The target is a helix-turn-helix transcriptional regulator from Bacillota, possibly just one domain of it: MGEKHPTDYYVQFENVDYYLDLGNHISYYRKKAKLTQEQLAKRVGISRSYLSHIEAPNAFQKCSLDTVFKICHALKIEPVQLFLPLP

The starting binder is a nanobody: QVQLVESGGGLVQAGGSLRLSCAASGITFSSYNMAWYRQDPGKQRALVARIYPGGNTIYDDSVKGRFTISRDNAKNTVHLQMNSLKPEDTAVYYCNAYKGFSRYHYWGQGTQVTVSS

A model of the two together, with the target as the first chain:
Amino acid sequence: MGEKHPTDYYVQFENVDYYLDLGNHISYYRKKAKLTQEQLAKRVGISRSYLSHIEAPNAFQKCSLDTVFKICHALKIEPVQLFLPLP
Amino acid sequence: QVQLVESGGGLVQAGGSLRLSCAASGITFSSYNMAWYRQDPGKQRALVARIYPGGNTIYDDSVKGRFTISRDNAKNTVHLQMNSLKPEDTAVYYCNAYKGFSRYHYWGQGTQVTVSS
């Protein structure tokens, strides 16, 4: 019988570090652009709370690639920059 | 060449404190994620604490409120302040460095922490 595993609703354990790295990189480029979380969230069309969870190391929420791309547009960076080691 | 050199380990009584230090060379320190891992005999290394370039930190639940990770980008050092030590904290502690999304991690030689009852 198909019991749902506790991780079915959250980021898979094996990908946790990737999501933490992504959140940290978003925070870096947002601060480099001199934007608050509220300002960036408004530009993206998401709540500040949701952006805070994306950036936070202790709040794992799945986010769509569409959301990631909207963040890139708002920060005026190429998507590849988020997924490369910081300069 | 990249080097991470740990120091500050040793023997301490339960309830005591230790401050681990890791000196890094050969990297652009300010752009690296820095971390402390521990290893128990026969087990894989486990994350204790990490500090990101922007200052965000994460901690294993077992050390929250007792351990504090910090970094000094001017001195290329990362520290782990270990307070209220317990016998369960006994392990080899490793300094770790990596840039985000890179699978290439650098490791120190490890420093032994032993907490006696």
């Amino acid at each position: 019988m198909g019991e749902k595993h506790p991780t079915d609703y959250y980021v898979q354990f094996e990908n946790v570090d990737y999501y933490l790295d992504l959140g940290n990189h978003i925070s870096y480029y947002r601060k480099k652009a001199k934007l608050t979380q509220e300002q960036l969230a408004k530009r993206v069309g998401i709540s500040r709370s949701y952006l805070s969870h994306i950036e936070a190391p202790n709040a794992f929420q799945k986010c769509s690639l569409d959301t990631v791309f909207k963040i890139c547009h708002a920060l005026k960076i190429e998507p590849v920059q988020l997924f490369l080691p910081l300069p | 060449q990249v080097q991470l050199v740990e120091s500050g380990g040793g023997l301490v009584q339960a309830g005591g404190s230790l401050r681990l230090s890791c000196a890094a060379s050969g990297i652009t320190f300010s752009s690296y994620n820095m971390a402390w891992y521990r290893q128990d005999p026969g087990k894989q290394r486990a994350l204790v604490a990490r500090i990101y370039p922007g200052g965000n930190t994460i901690y294993d639940d077992s050390v929250k409120g007792r351990f504090t990770i910090s970094r000094d980008n001017a001195k290329n050092t990362v520290h782990l302040q270990m307070n209220s030590l317990k016998p369960e904290d006994t392990a080899v502690y490793y300094c770790n460095a990596y840039k985000g999304f890179s699978r290439y991690h650098y490791w120190g030689q490890g420093t032994q922490v032993t907490v006696s009852s």

The site is a helical surface, including target D17, Y18, L20, D21, L22, N24, H25 and F83, together with loops around P57 and P85. Initially, binder N33 in CDR1 hydrogen-bonds to target D21. In CDR2, R50 forms a salt bridge with target D17, and Y52 lies against target L20 and N24. In CDR3, Y98 hydrogen-bonds to target D21, K99 reaches target P85 and L86, and F101 nestles among target Y18, D21, L22, H25 and F83.

All structures and binding effects here come from computation, and none from experiment. Numbering is sequential along each chain, with no antibody scheme. Mutations are always in the binder, and each step is compared with the incumbent, the best design so far.

What does R50S+K99Y do to the starting design?

Prediction: It ranks much lower, and the binder can no longer be placed reliably. Serine cannot reproduce R50's salt bridge with target D17, while tyrosine replaces a lysine that hydrogen-bonded to the backbone of target L86. Either loss could matter.

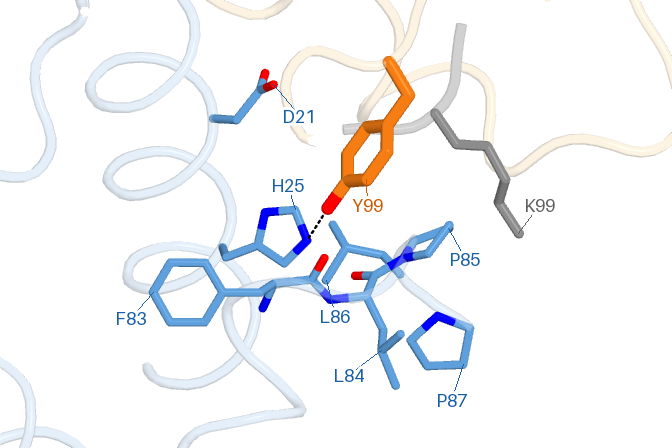
K99Y near target P85 and L86, with the old side chain gray, the new one orange and target residues blue. In every panel, a dashed line is a polar contact in that particular model; some don't hold up in repeat predictions, and the text doesn't count them.

How does P53R+G100F fare?

Prediction: The effect is strongly negative, with no dependable binding geometry. P53 in CDR2 only grazed target N24, and G100 in CDR3 lay lightly against target D21, H25, L84 and P85. Those small residues may occupy spaces too tight for large replacements.

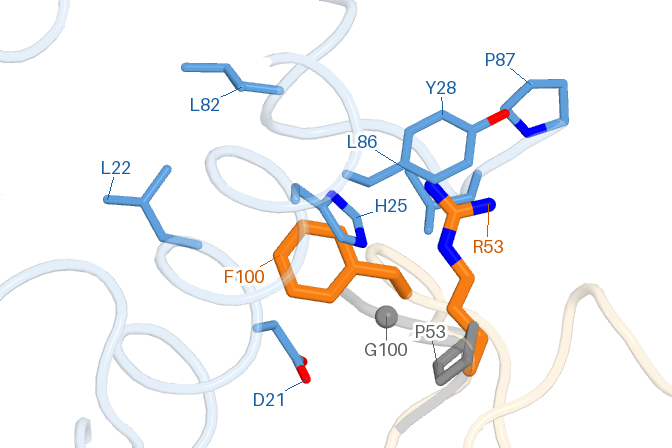
G100F and P53R, overlaid on the earlier pose, with target D21, H25 and Y28.

What about I58L+G100P?

Prediction: This is a better predicted binder and becomes the incumbent. In CDR2, I58 only brushed target L20, whereas L58 rests against the target loop at P57 and N58. P100 turns glycine's faint contacts into packing against target D21 and H25, and its ring may steady CDR3. The binder shifts, so that N56 gains a hydrogen bond to target N24 and K99 eases off target P85. The two mutations share the credit.

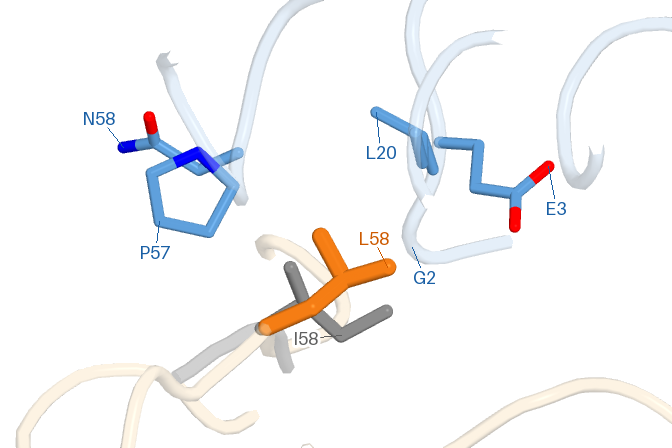
I58L beside target L20, P57 and N58.

With that pair in place, what comes of R50H+Y98N?

Prediction: The change is computed to be unfavorable. H50 loses the salt bridge to target D17, and N98 gives up tyrosine's hydrogen bond and packing with target D21. Both seem too short to engage the acids. In the shifted pose, Y52 gains contact with target L20, but P100 loses target H25.

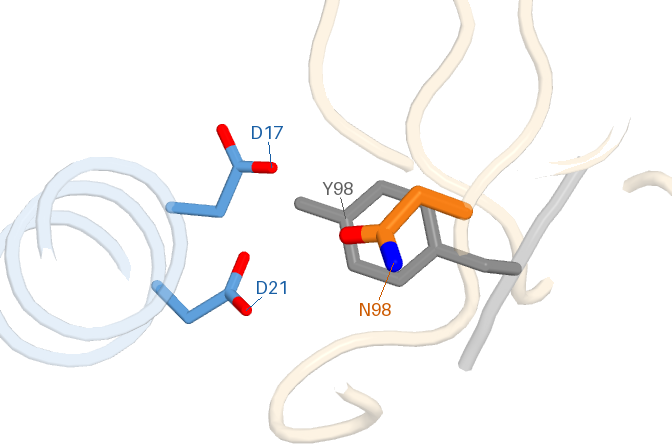
Y98N facing target D17 and D21.

Where does L58I+P100G+R103L land?

Prediction: It ranks lower. This undoes both accepted mutations, and the contacts largely revert: I58 holds target P57 but not N58, G100 makes only glancing contacts, and N56 loses its bond to target N24, although K99 regains target P85. CDR3 position 103 skims target Y18 with either side chain, so the reversal is the likelier cause.

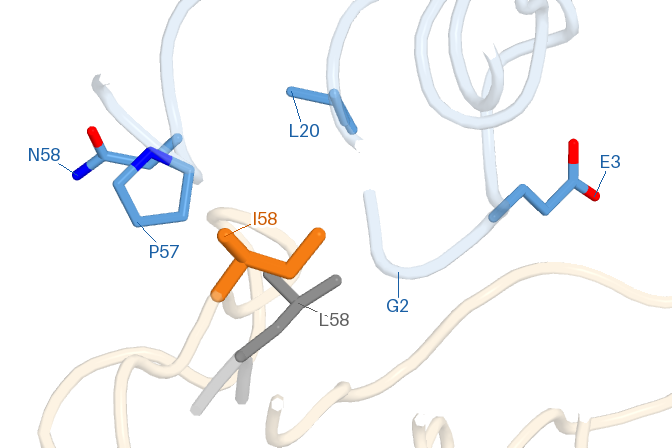
L58I next to target P57 and N58.

Does P53R+L58F+Y98Q help or hurt?

Prediction: It is expected to hurt badly, and no convincing complex emerges. P53 had no lasting contact, but L58 lay against target P57 and N58, and Y98 bonded to target D21. Added bulk in CDR2 and loss of the tyrosine ring are both plausible causes.

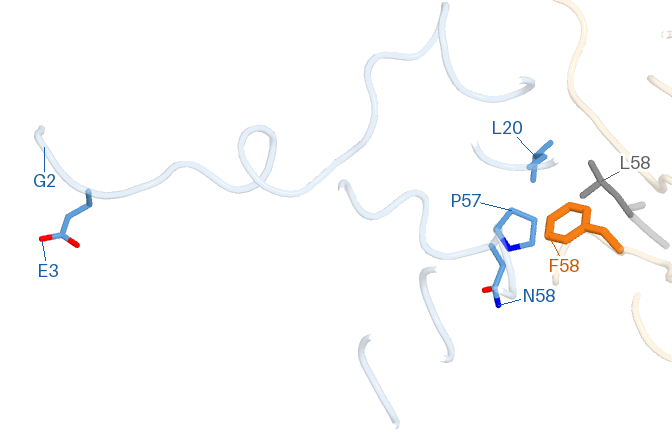
L58F with target L20, P57 and N58.

What happens with R50Q+Y98F?

Prediction: The result is a far poorer predicted binder, in a shifted pose. Neutral Q50 keeps no stable contact where arginine paired with target D17. F98 lacks the hydroxyl that bonded to target D21 and now hardly reaches it. Both acids lose a polar partner, which probably explains the drop.

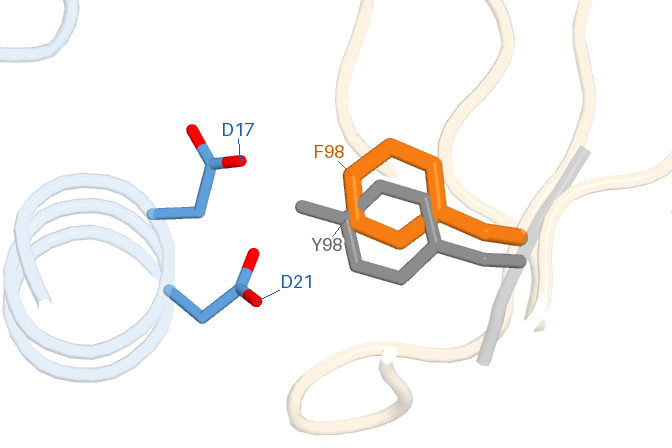
Y98F opposite target D17 and D21.

And R50G+Y52W+Y59H?

Prediction: This ranks far lower, with the binder's position left uncertain. Glycine removes the salt bridge to target D17, and tryptophan enlarges a ring already resting on target N24. Y59 in CDR2 had no persistent contact, though an indirect effect remains possible.

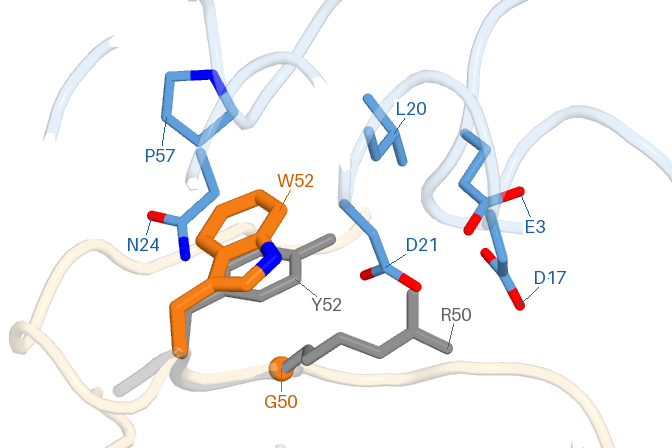
Y52W and R50G, overlaid on the earlier pose, near target D17, L20 and N24.

How does the interface take P53N+P100F?

Prediction: The pair is computed to be highly unfavorable and yields no trustworthy pose. P100 fitted against target D21 and H25, where phenylalanine may be too large. P53 made no steady contact, but replacing either proline also frees the backbone and could alter a loop's shape.

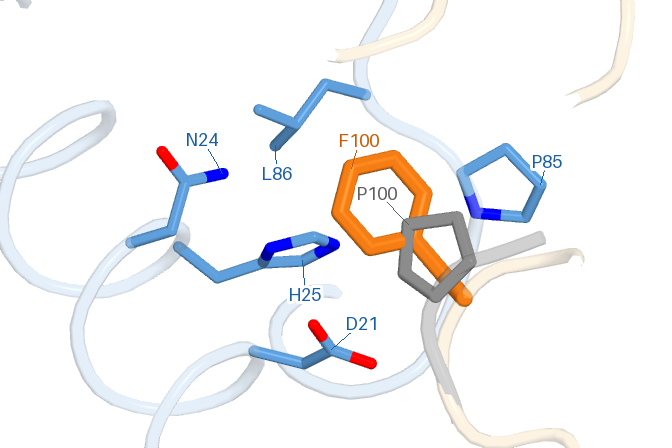
P100F near target D21, N24 and H25.

What follows from T57I+Y98R+R103S?

Prediction: The effect is positive, and this design takes over as incumbent. Where Y98 hydrogen-bonded to target D21, R98 forms a salt bridge with it and also lies along target D17. A long, positively charged side chain suits these neighboring acids. Binder position 57 in CDR2 still just brushes target P57, and 103 just brushes target Y18. R98 is thus the likely contributor, though it is not tested alone.

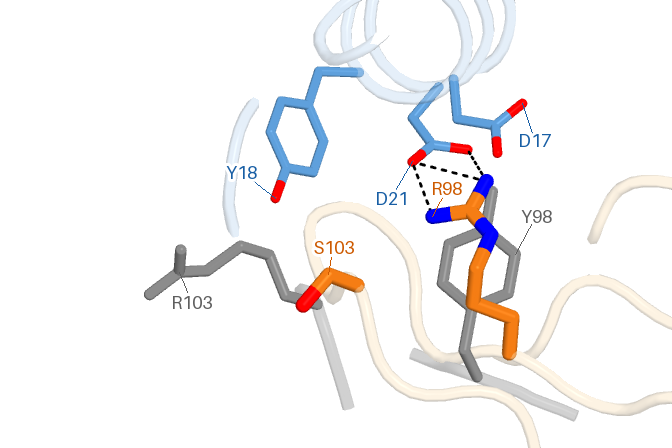
Y98R and R103S with target D17, Y18 and D21.

Building on those three, what does I57F+P100N+F101V bring?

Prediction: It is a much poorer predicted binder, without a reliable docking arrangement. Valine probably cannot fill the space F101 occupied among target Y18, D21, L22, H25 and F83. Asparagine also removes the proline ring from target D21 and H25, while I57 had little contact to lose.

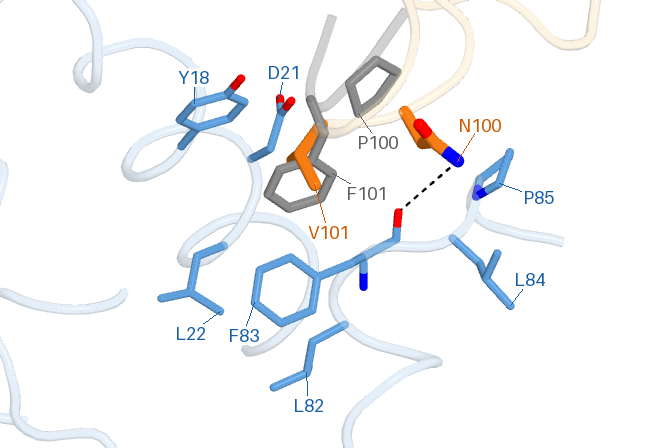
F101V and P100N near target Y18, D21, L22 and F83.

Which way does S31D+G54N+K99D go?

Prediction: Its rank falls steeply, and the model cannot settle on a complex. S31 in CDR1 rested on target P85, K99 grazed the same residue, and G54 in CDR2 lay lightly near target N24, Y28 and L86. Added negative charge may be unwelcome near an acidic site, or position 54 may need glycine's compactness.

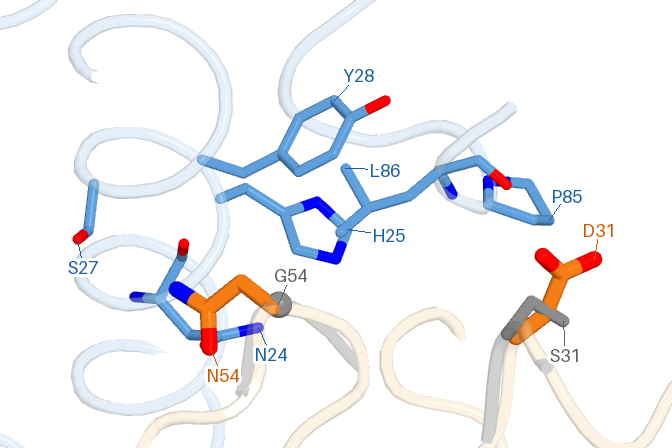
G54N and S31D, overlaid on the earlier pose, near target N24, Y28 and P85.

What is the effect of S31T+Y32N+Y52F?

Prediction: The set is expected to help, and it becomes the incumbent. T31 keeps serine's contact with target P85, and F52 keeps tyrosine's contacts with target L20, N24 and P57, suggesting that the hydroxyl is dispensable. Position 32 in CDR1 has no steady contact before or after. The visible gain is a hydrogen bond from the backbone of P53 to target N24, which cannot be assigned to any one mutation.

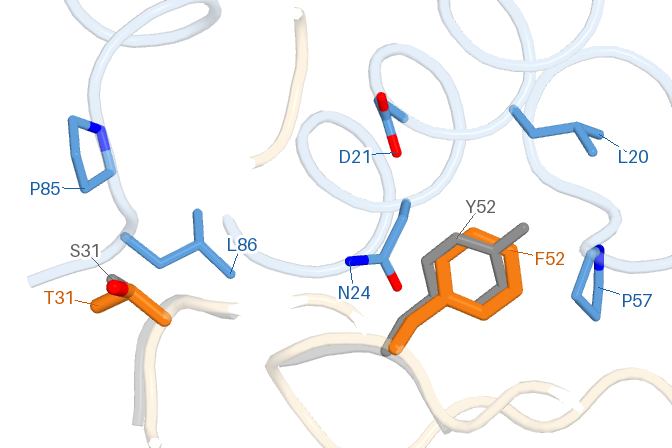
Y52F and S31T with target L20, N24, P57 and P85.

Against this incumbent, how does F52K+L58F+F101Y compare?

Prediction: It ranks much lower. K52 gains a salt bridge to target D21 but abandons target L20 and P57, and F58 retains only target N58. Y101 adds hydrogen bonds to the backbone of target L22 and L82. Elsewhere, R50 bonds to the backbone of target P57, but R50 and R98 both lose salt bridges to target D17, and P100 loses target H25. The new bonds apparently fail to repay those losses.

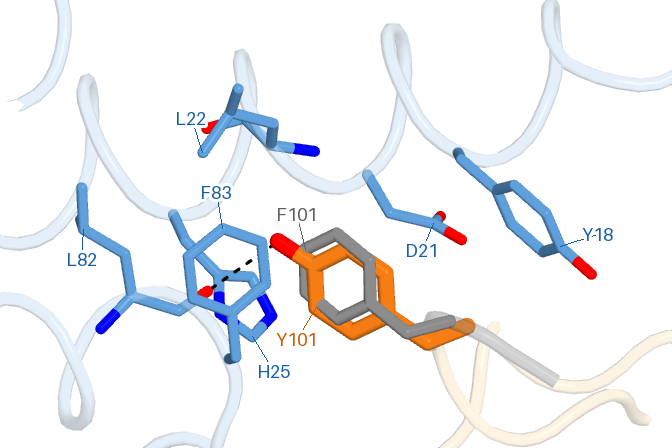
F101Y among target Y18, L22, L82 and F83.

What would N56L+P100K do?

Prediction: The effect is sharply negative, leaving no credible pose. Leucine cannot supply N56's side-chain hydrogen bond to target N24. Lysine might seem suited to target D21, but it replaces a compact ring that fitted against that residue and H25.

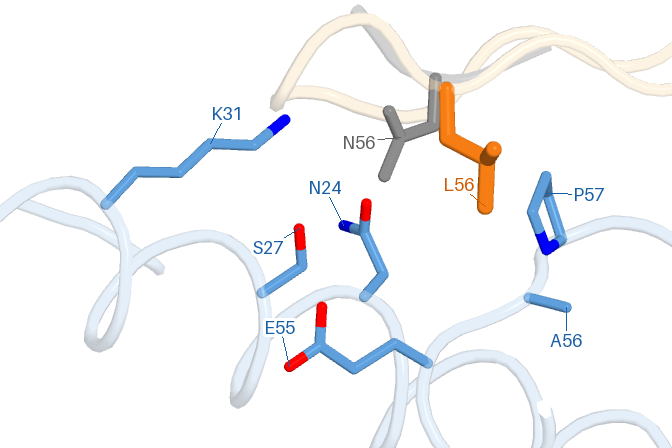
N56L, overlaid on the earlier pose, near target N24, S27 and K31.

How about F52I+S102A?

Prediction: This is computed to be very unfavorable. I52 keeps target N24 but loses L20 and P57. L58 also slips off target N58, although R50 picks up target L20. CDR3 position 102 scarcely meets target Y18 either way, so the likelier explanation is that isoleucine cannot span the surface the flat ring covered.

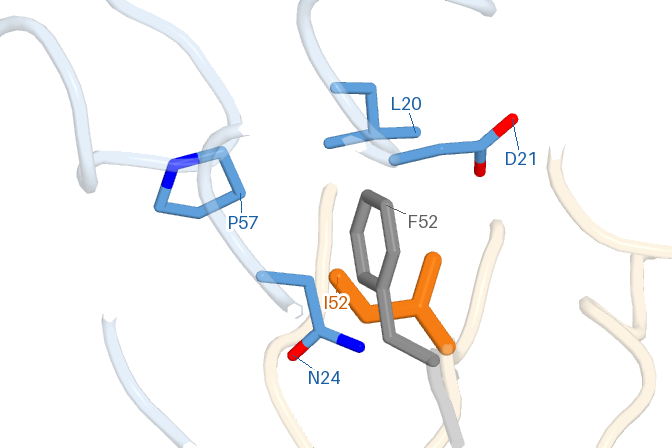
F52I beside target L20, N24 and P57.

Where does T31D+P53L leave the design?

Prediction: It is a far poorer predicted binder. D31 still rests on target P85, and L53 keeps the backbone hydrogen bond to target N24. F52 loses target P57, but the contacts hardly account for so large a drop.

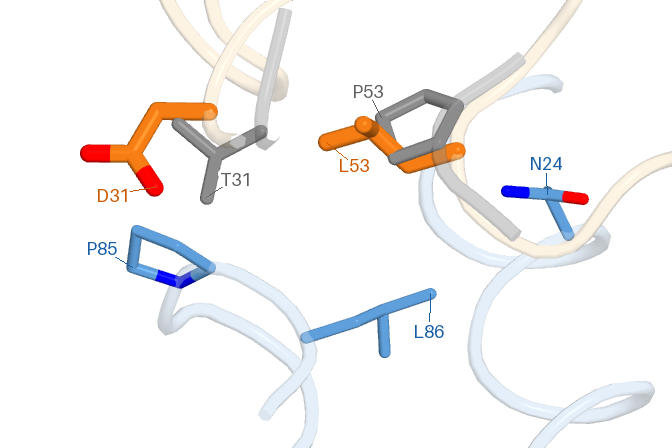
P53L and T31D with target N24, P85 and L86, the old binder overlaid on the new pose.

What does R50F+L58F+F101Y produce?

Prediction: The combination is expected to hurt greatly. F50 trades the salt bridge with target D17 for packing on target L20 and P57. F58 keeps leucine's partners, and Y101 again bonds to the backbone of target L22 and L82. The binder shifts and H105 bonds to target D17, but T31 loses target P85, P53 loses target N24 and P100 loses target D21. Local gains seem to come at the expense of the overall fit.

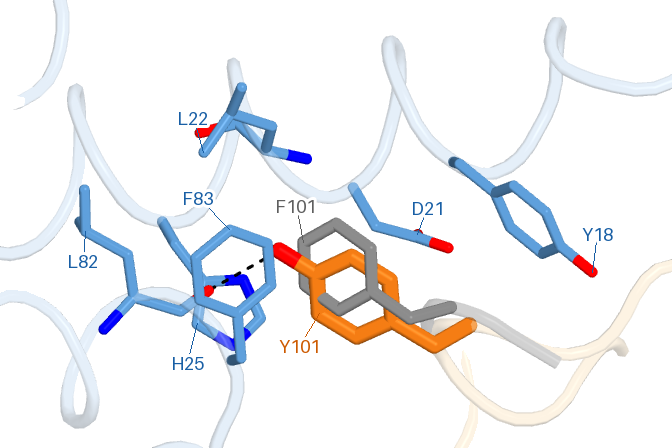
F101Y with target Y18, L22, H25 and L82.

The best design overall is the incumbent made by S31T+Y32N+Y52F, which also carries I58L+G100P and T57I+Y98R+R103S. It ranks far higher than the start as a predicted binder, and its interface is modelled with confidence.

Its sequence is: QVQLVESGGGLVQAGGSLRLSCAASGITFSTNNMAWYRQDPGKQRALVARIFPGGNILYDDSVKGRFTISRDNAKNTVHLQMNSLKPEDTAVYYCNARKPFSSYHYWGQGTQVTVSS

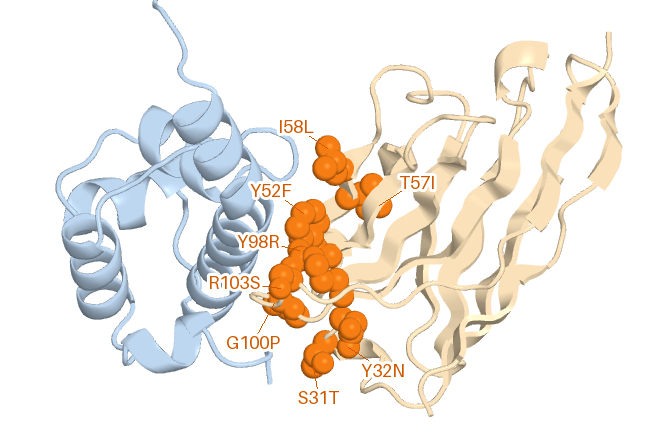
The final complex, with the target pale blue, the binder pale orange and side chains that differ from the start as orange spheres.

So what does this target want? The predictions favor long, positive side chains facing its acids: binder R50 pairs with target D17, R98 with both D17 and D21, and N33 adds a hydrogen bond to D21. They favor phenylalanine at 52, across target L20, N24 and P57, and at 101, among target Y18, L22 and F83. Compact residues complete the fit, with P100 against target D21 and H25, L58 against target P57 and N58, and T31 on target P85. Target N24 takes hydrogen bonds from N56 and the backbone of P53.

The predictions disfavor designs that replace R50, P53, P100 or F101, put phenylalanine at 58 or aspartate at 31, use asparagine, glutamine or phenylalanine at 98, or place lysine, isoleucine or tryptophan at 52. Since every step combines mutations, these preferences remain inferences. New hydrogen bonds or salt bridges are not enough for a better predicted binder when the surrounding contacts give way.